Side-chain substitutions in a minibinder for a Bilophila methyltransferase

A phenylalanine on a helix of the target, a class I SAM-dependent methyltransferase from Bilophila, lay at the centre of the binding site. Around it were leucines, an isoleucine, other aromatic rings and a few charged side chains. The starting design, a minibinder of 65 residues, covered this surface with its first and third helices.

Target sequence: MRRIYRLGLPSFLPSFLPSFLPSGKKSLLDIGCGAGFFCLLCKRLGYDVTGMDLSGVDIFDYLIPRFHIPRMVHRIEPQQPLPPIERRFDYITAFAICFHELEKNGEWTGRWDREDWLFFLDDIAKNYIAPGGRMYLFFNDWPHGDFKEVKSRIFPCRYNVRVGHKVLDFRFD

Starting binder sequence: LAELKQAFVDFLDEYDAVVGDVYPHARDEVNKFKDKLRDPNALKTVQELAAAAIEIDQFVDAISQ

Backbone model:
């Protein structure tokens, strides 16, 4: 997916970051980890970090191994489960989410509908998140406007979720 | 945090060396990140550094297409 990056993210973060100061070892999956600077920060704070992203972007493929961050190479698709794993994560983050934007030949064609979102959330809840775990999704407003529409497709939601400024903060049992 | 800020600067220097001089705007943004990381009076909290890390990741993603 091609996108114009928006630099609005720092104003949304403060509320969840104290939970990354470890009182014990916690696992974290960063979906859309990119070059891995956030993963590196979490690793240095003592977290057991895994990234997830595509391969074939040269700088990501270069930096992630240098940071010693394990990466699951996967393209998230609607109505498709995430790769099987043996362990679950205490925290799942995704910043400037783009996997719900549909694209054909470099051209935007739409977004996940409600069934697509519920499939993803159910898969996370069943297979990826640890008991009492949290998932933090931050949405970006590149060119098509996004967050209002995403909320209309996810809500009412069967999972406990808190809404912030372009943020969905999920808490799972 | 000072060690991690310096590590980020070192890796941004490597990024600049690997990519080369592709776009003047991209160089300006990388330099802005480095300046903020080098400033001992900036990015003093985990929250601030996390926000910077996320911004850097998104910038690199955007220009790497």
């Amino acid at each position: 997916m091609r996108r114009i990056y928006r630099l609005g993210l720092p104003s949304f973060l403060p509320s969840f970051l104290p939970s990354f100061l470890p009182s014990g070892k916690k696992s974290l999956l960063d979906i859309g980890c990119g070059a891995g600077f956030f993963c590196l920060l979490c690793k240095r704070l003592g977290y057991d970090v895994t990234g997830m992203d595509l391969s074939g972007v040269d700088i990501f493929d270069y930096l992630i191994p240098r940071f010693h961050i394990p990466r699951m190479v996967h393209r998230i698709e609607p109505q498709q489960p995430l790769p099987p794993i043996e362990r679950r994560f205490d925290y799942i983050t995704a910043f400037a989410i783009c996997f719900h934007e549909l694209e054909k030949n470099g051209e935007w064609t739409g977004r996940w509908d409600r069934e697509d979102w519920l499939f993803f959330l159910d898969d996370i809840a069943k297979n990826y998140i640890a008991p009492g775990g949290r998932m933090y999704l931050f949405f970006n407003d590149w060119p098509h406007g996004d967050f209002k529409e995403v909320k209309s497709r996810i809500f009412p939601c069967r999972y406990n979720v808190r809404v912030g400024h372009k943020v969905l903060d999920f808490r799972f049992d | 945090l000072a060690e991690l800020k310096q590590a980020f600067v070192d890796f941004l220097d490597e990024y600049d060396a690997v990519v080369g001089d592709v776009y003047p705007h991209a160089r300006d943004e990388v330099n802005k990140f480095k300046d903020k990381l080098r400033d001992p009076n900036a990015l003093k909290t985990v929250q601030e550094l996390a926000a910077a890390a996320i911004e850097i990741d998104q910038f690199v993603d955007a220009i790497s297409q």

All structures, and all verdicts on whether binding rose, fell or held steady, were computed rather than measured. Each variant was made from the best design so far, called the reference, and compared with it. All mutations were in the binder.

1. V60->W, in helix 3, was predicted to weaken binding. The valine had rested against target residues A35, I59 and F60, whereas the tryptophan variant could not be placed on the target with confidence. The indole ring was probably too large for the space, and the starting design remained the reference.

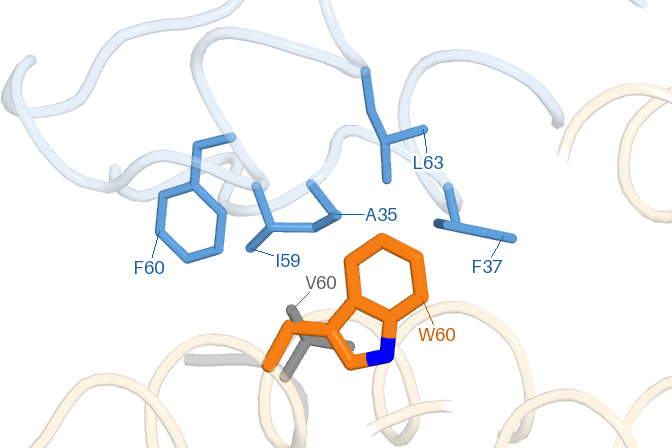
V60->W is shown with the old side chain in gray, the new one in orange and target residues A35, F37, I59, F60 and L63 in blue. Only one of the repeated predictions is pictured each time, with dashes for its possible hydrogen bonds; only those that persist from model to model count as bonds in the text.

2. F11->G, in helix 1, was far superior by the score and was carried forward. The phenylalanine had packed against target F37, the central ring of the site, and against target L40 and F67. Glycine only grazed target F37, L63 and F67, but binder Y15 gained a contact with target L63. Glycine usually costs a helix some stability, so the result suggested that the large ring had crowded the interface and kept its neighbours from settling.

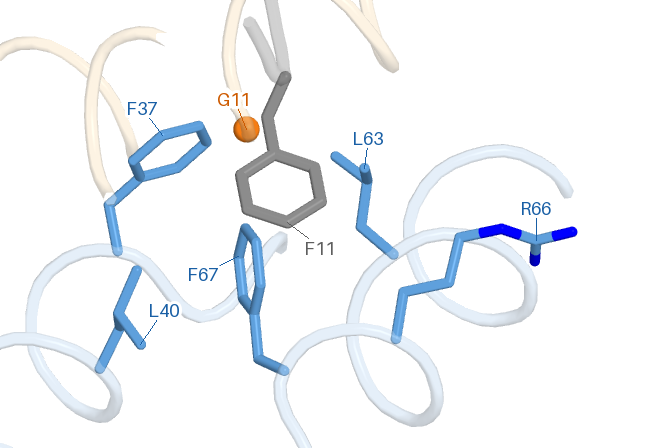
F11->G is shown among target F37, L40, L63, R66 and F67.

3. V18->G, farther along helix 1, was expected to help, and this variant became the reference. The valine's contact with target Y62 dwindled to a light touch. In exchange, binder V19 reached target I59 and Y62, and binder Y23 formed a hydrogen bond to target D58. Removing the branched side chain may have let this end of the helix and the following loop fit more closely.

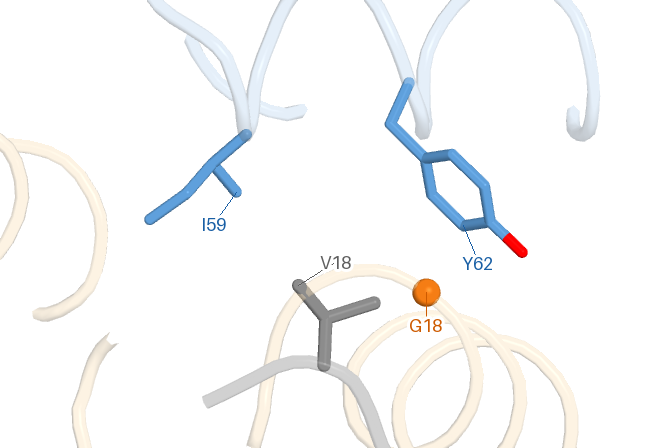
V18->G appears beside target I59 and Y62.

4. A53->W, in helix 3, was predicted to weaken binding greatly. In the starting design, the alanine's methyl group lay against target F37 and F38. With tryptophan, no reliable binding arrangement emerged. The helix probably passed too close to those rings to admit a bulky side chain, and alanine was retained.

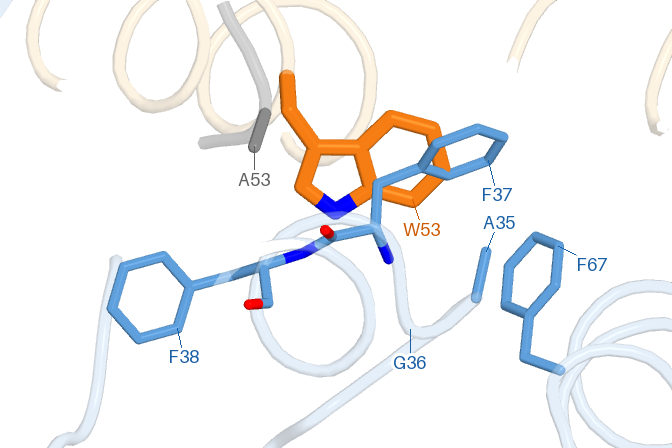
A53->W, with the variant laid onto the earlier design's pose, is shown with target A35, G36, F37, F38 and F67.

5. I56->V, in helix 3, left predicted binding about the same. Valine, shorter by one carbon, still lay against target F37. Elsewhere, binder L4 and A7 gained contacts with target L45 and R44, respectively, while binder F8 lost its packing with target L40 and L41, and binder E29 lost a salt bridge to target R6. Either branched hydrocarbon seemed adequate, and the reference kept isoleucine.

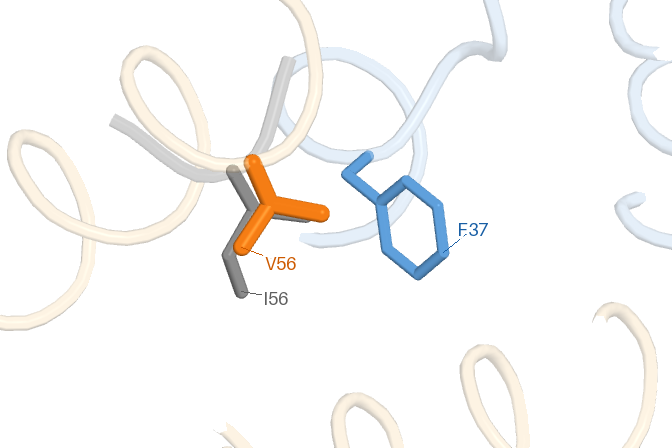
I56->V is shown next to target F37.

6. F8->L, in helix 1, was predicted to strengthen binding and was adopted. The ring had pressed against target F37, L40 and L41, which leucine only brushed. Binder L4, A7 and A53 gained contacts with target L45, R44 and L41, respectively, although binder Y23 lost its hold on target D58 and binder A51 parted from target L9. As at positions 11 and 18, a smaller side chain may have allowed the surrounding residues to sit better.

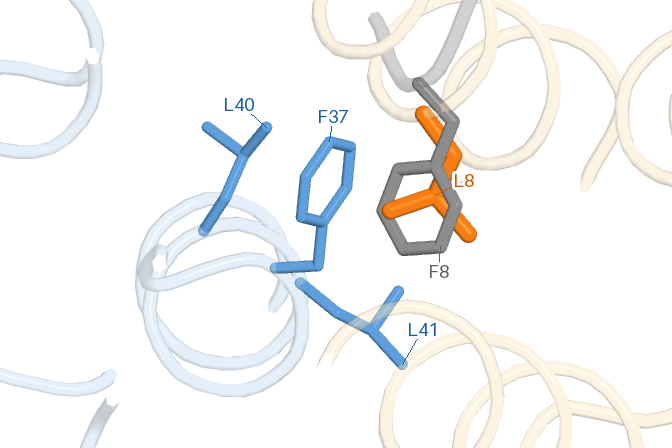
F8->L is shown with target F37, L40 and L41.

7. L4->N, near the start of helix 1, was level with the reference by the score and was not kept. Leucine had contacted target F20, L41, R44 and L45. Asparagine stayed against target L41 and made a hydrogen bond to target R44, which also gained a salt bridge from binder E3, while binder S64 reached target I59. The polar interactions plausibly made up for the lost hydrophobic contact.

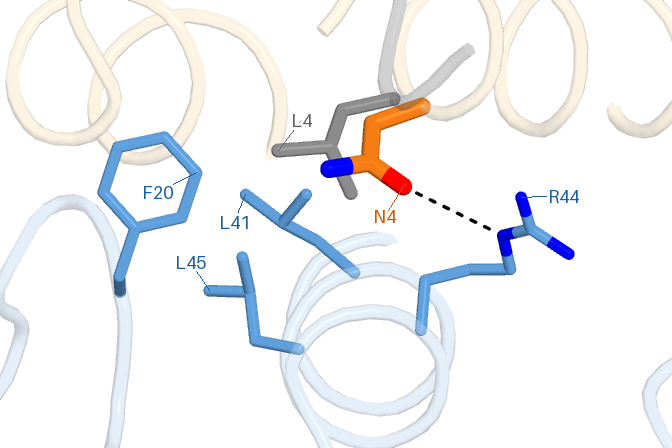
L4->N appears among target F20, L41, R44 and L45.

8. A53->L was far inferior by the score and was discarded. In this reference the alanine was tucked against target F37, F38 and L41, and the leucine variant had no dependable placement. Leucine ordinarily suits such hydrophobic neighbours, so its failure, together with that of tryptophan, pointed to a limit on size.

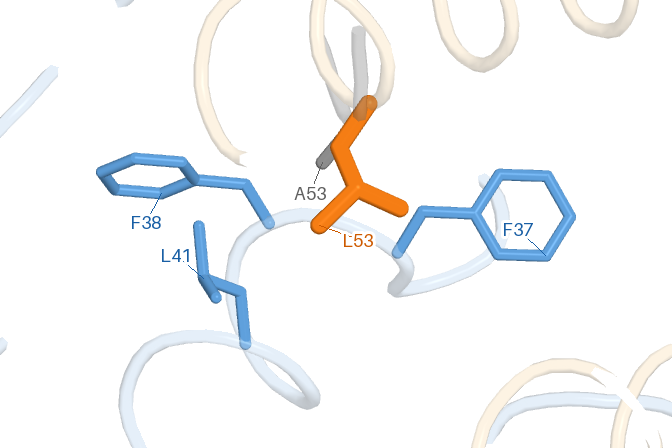
A53->L is shown against target F37, F38 and L41.

9. D57->N and D61->A, made together in helix 3, were expected neither to help nor to hurt. Binder D57 had formed hydrogen bonds to the backbone of target G36, F37 and F38. Asparagine bonded to the backbone of target C33, G36 and F37 and still leaned on F37, while alanine at 61 preserved the contact with target F60. Binder A51 gained target L9, and binder A53 lost target F38. An amide can both donate and accept hydrogen bonds, which may explain the shifted but comparable pattern. Both aspartates stayed in the reference.

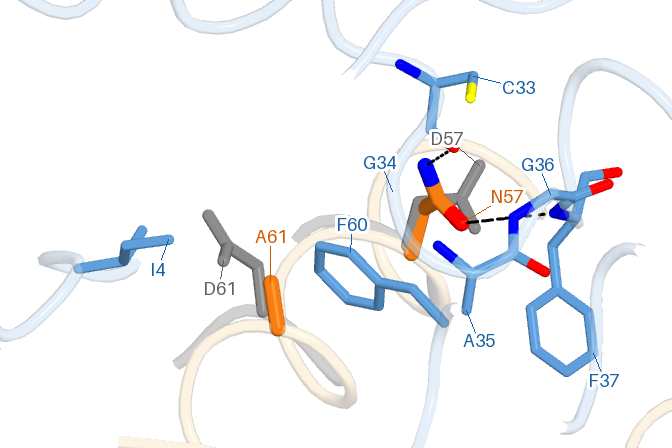
D57->N and D61->A are shown with target I4, C33, G34, A35, G36, F37 and F60.

10. Y23->F, in the loop after helix 1, and A50->M, in helix 3, together made little difference to predicted binding, and neither was kept. Methionine packed against target L17, F38 and L41, which alanine had scarcely reached, and binder Q47 gained target P14. However, binder positions 23 and 63 both lost contact with target I59. A gain and a loss may have cancelled, or both mutations may have mattered little.

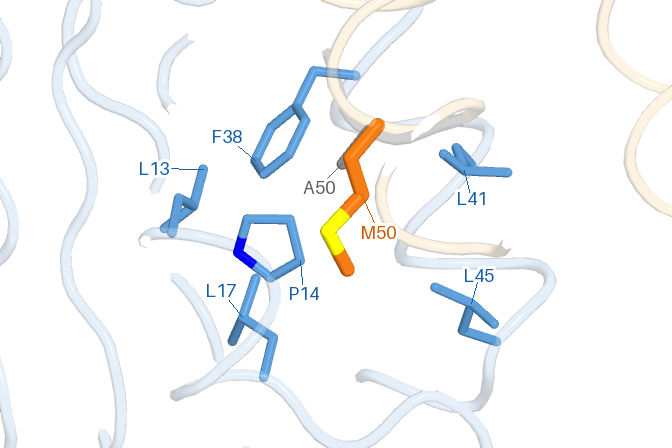
A50->M is shown among target L13, P14, L17, F38, L41 and L45.

11. Q47->R, early in helix 3, was neither superior nor inferior by the score. Glutamine had lain against target L13, whereas arginine only skimmed target L13, P14 and P18. These nonpolar residues offered no partner for a positive charge, and the original contact apparently contributed little. Glutamine was retained.

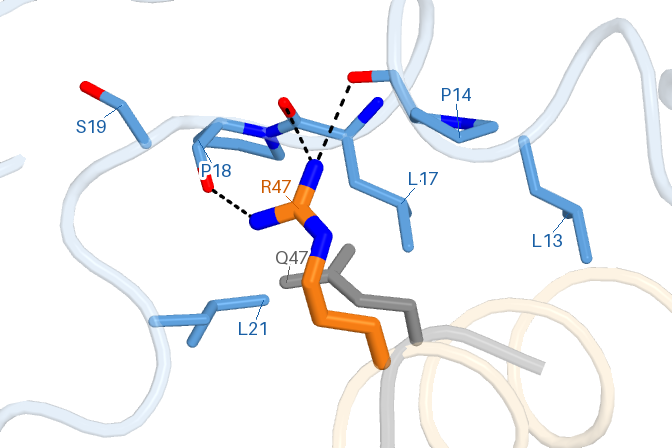
Q47->R appears near target L13, P14, L17, P18, S19 and L21.

12. Q58->N, also in helix 3, was predicted to preserve binding and was not adopted. Glutamine had made only glancing contacts with target L7, G8, L9, A96 and F138, and the shorter asparagine retained just the one with A96. There was probably little interaction to lose.

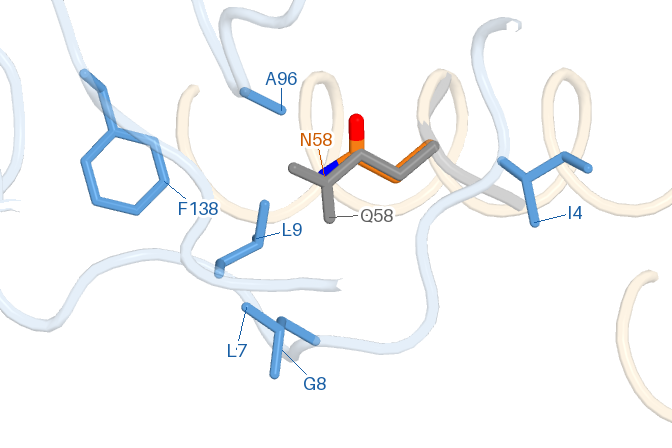
Q58->N is shown with target I4, L7, G8, L9, A96 and F138.

13. With E3->M, at the start of helix 1, expected binding hardly changed, and the reference stood. Glutamate had lightly touched target R44, and methionine found no lasting partner, although binder S64 gained a contact with target I59. The tolerance of both a charged and a nonpolar side chain suggested a position on the fringe of the interface.

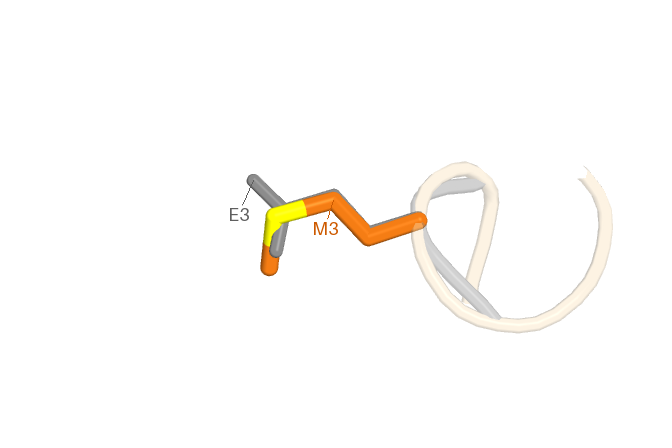
E3->M is shown with no target residue close enough to be drawn.

14. A17->F, in helix 1, roughly matched the reference by the score and was set aside. Despite its size, phenylalanine made no more than the marginal contact with target Y62 that alanine had made. Elsewhere, binder Q47 gained target P18. The added ring presumably lay mostly outside the interface, where it neither filled a gap nor caused crowding.

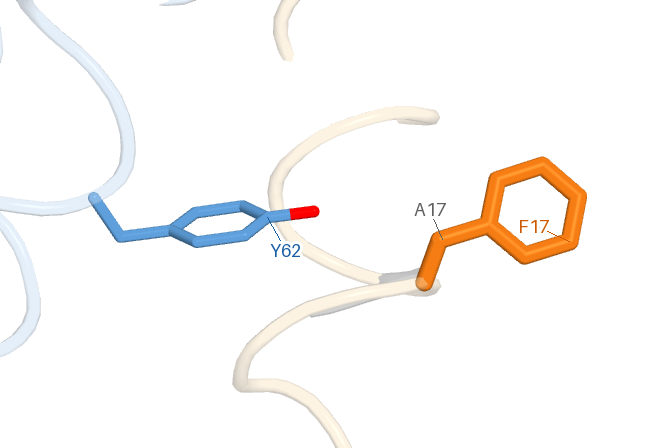
A17->F is shown beside target Y62.

15. V22->K, at the end of helix 1, and V60->L, in helix 3, were together predicted to strengthen binding, and both were carried forward. Binder V22 had lacked a steady partner, but lysine formed a salt bridge with target D58, and binder Y23 regained its hydrogen bond and packing with that aspartate. Leucine at 60 kept the valine's contacts with target A35 and I59 and extended to target F37, while binder A53 lost target L41. Leucine may have filled a space that tryptophan had overfilled, but the benefit could not be assigned to either mutation alone.

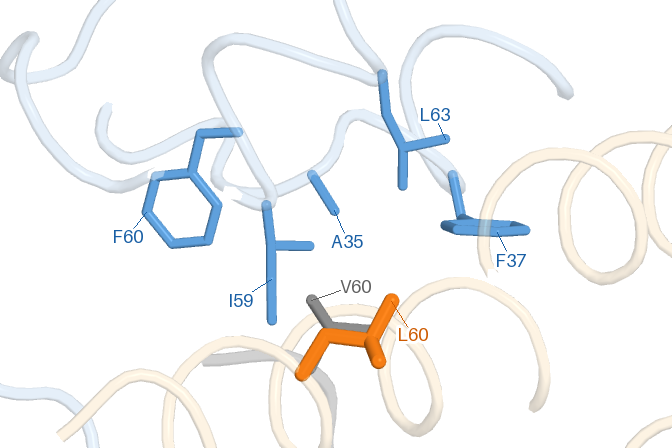
V60->L is shown among target A35, F37, I59, F60 and L63.

16. I56->E was expected to hurt binding severely and was rejected. Glutamate still lay against target F37, but binder D57 lost its hydrogen bond to the backbone of target F38, and binder V46 and L60 lost target L45 and A35, respectively. New contacts from binder L8 to target F37 and L41, and from binder A50 to target F38, did not compensate. Since valine had been tolerated, the likely cause was the cost of drawing a carboxylate out of water and placing it against an aromatic ring.

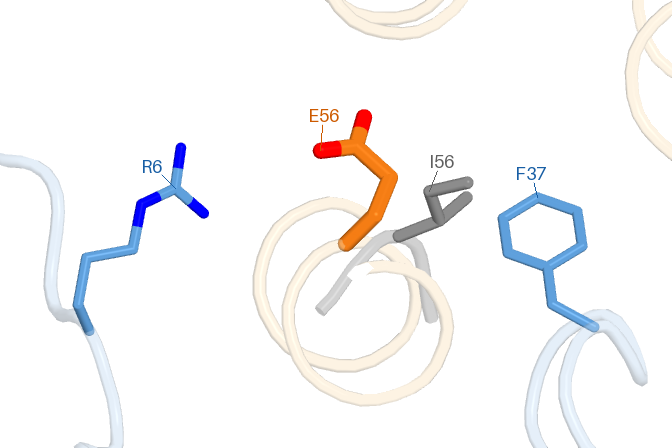
I56->E is shown with target R6 and F37.

17. Y23->F, this time alone, had no appreciable effect on predicted binding. Without the hydroxyl group, the residue lost its hydrogen bond and packing with target D58 but stayed against target I59, and binder A53 regained target L41. The hydrogen bond thus appeared dispensable, perhaps because binder K22 already paired with the same aspartate. Tyrosine was kept.

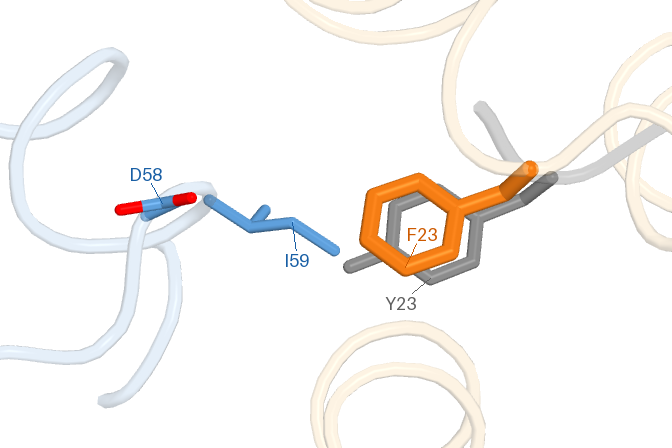
Y23->F appears beside target D58 and I59.

18. I63->K, late in helix 3, and Q65->M, at the chain's end, gave a variant on a par with the reference by the score. Lysine gave up the isoleucine's contact with target I59, while methionine lay against target R2, where glutamine had made no steady contact. The effects may have been small or offsetting, and neither mutation was carried forward.

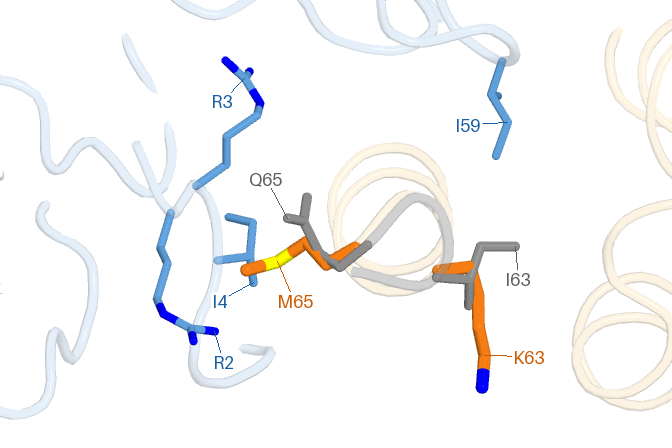
Q65->M and I63->K are shown with target R2, R3, I4 and I59.

19. A62->F, in helix 3, was predicted to leave binding much as it was and was not adopted. Alanine had just reached target I4, whereas phenylalanine packed against target R3, I4 and Y5. The contacts did not explain why this added packing brought no advantage.

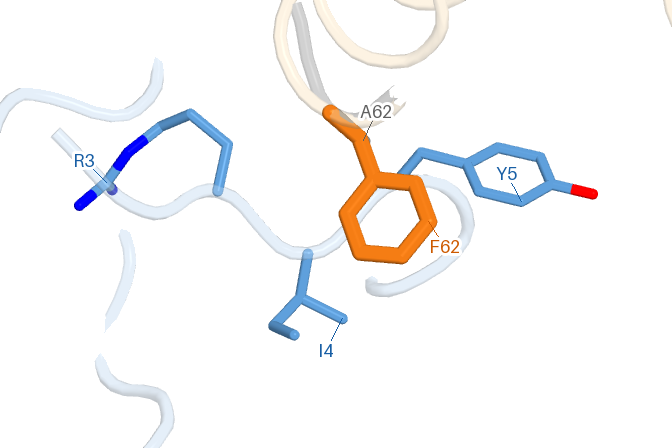
A62->F is shown against target R3, I4 and Y5.

The best design overall was variant 15, which carried F8->L, F11->G, V18->G, V22->K and V60->L. It was far superior to the starting design by the score, and its interface was predicted with confidence.

Final binder sequence: LAELKQALVDGLDEYDAGVGDKYPHARDEVNKFKDKLRDPNALKTVQELAAAAIEIDQFLDAISQ

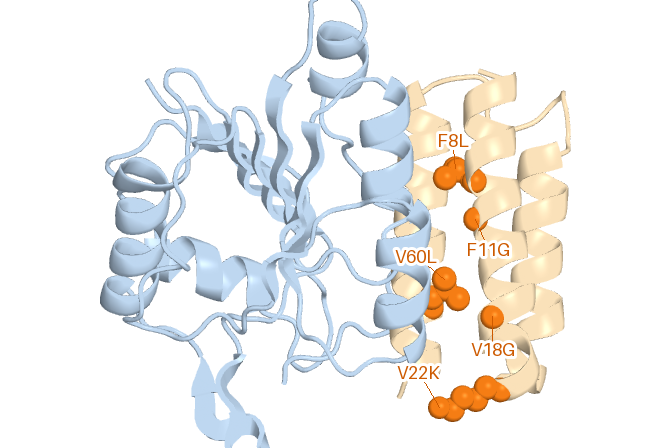
The whole final complex is shown with the target in pale blue, the binder in pale orange and the side chains that differ from the start as orange spheres.

The predictions favored a binder that fitted closely around target F37, using L12 from helix 1 and A53, I56, D57 and L60 from helix 3. Position 53 called for a small side chain such as alanine, and position 56 for a hydrophobic one, either isoleucine or valine. Position 57 suited a group able to form hydrogen bonds with the target backbone around G36 and F37, a role filled by aspartate or, in a paired variant, asparagine. Leucine at 60 was favored in combination with lysine at 22, which faced target D58.

Along helix 1, the predictions favored less bulk, with leucine at 8 and glycine at 11 and 18. In that setting, binder L4 and A7 lay against the patch around target R44, and binder Y15 and V19 covered target I59, Y62 and L63 between them, while binder E14 paired with target R66. The substitutions tried at binder positions 3, 17, 47, 58 and 62 offered little. The features to avoid were large side chains at 53, a negative charge at 56, tryptophan at 60, phenylalanine at 8 or 11, and valine at 18.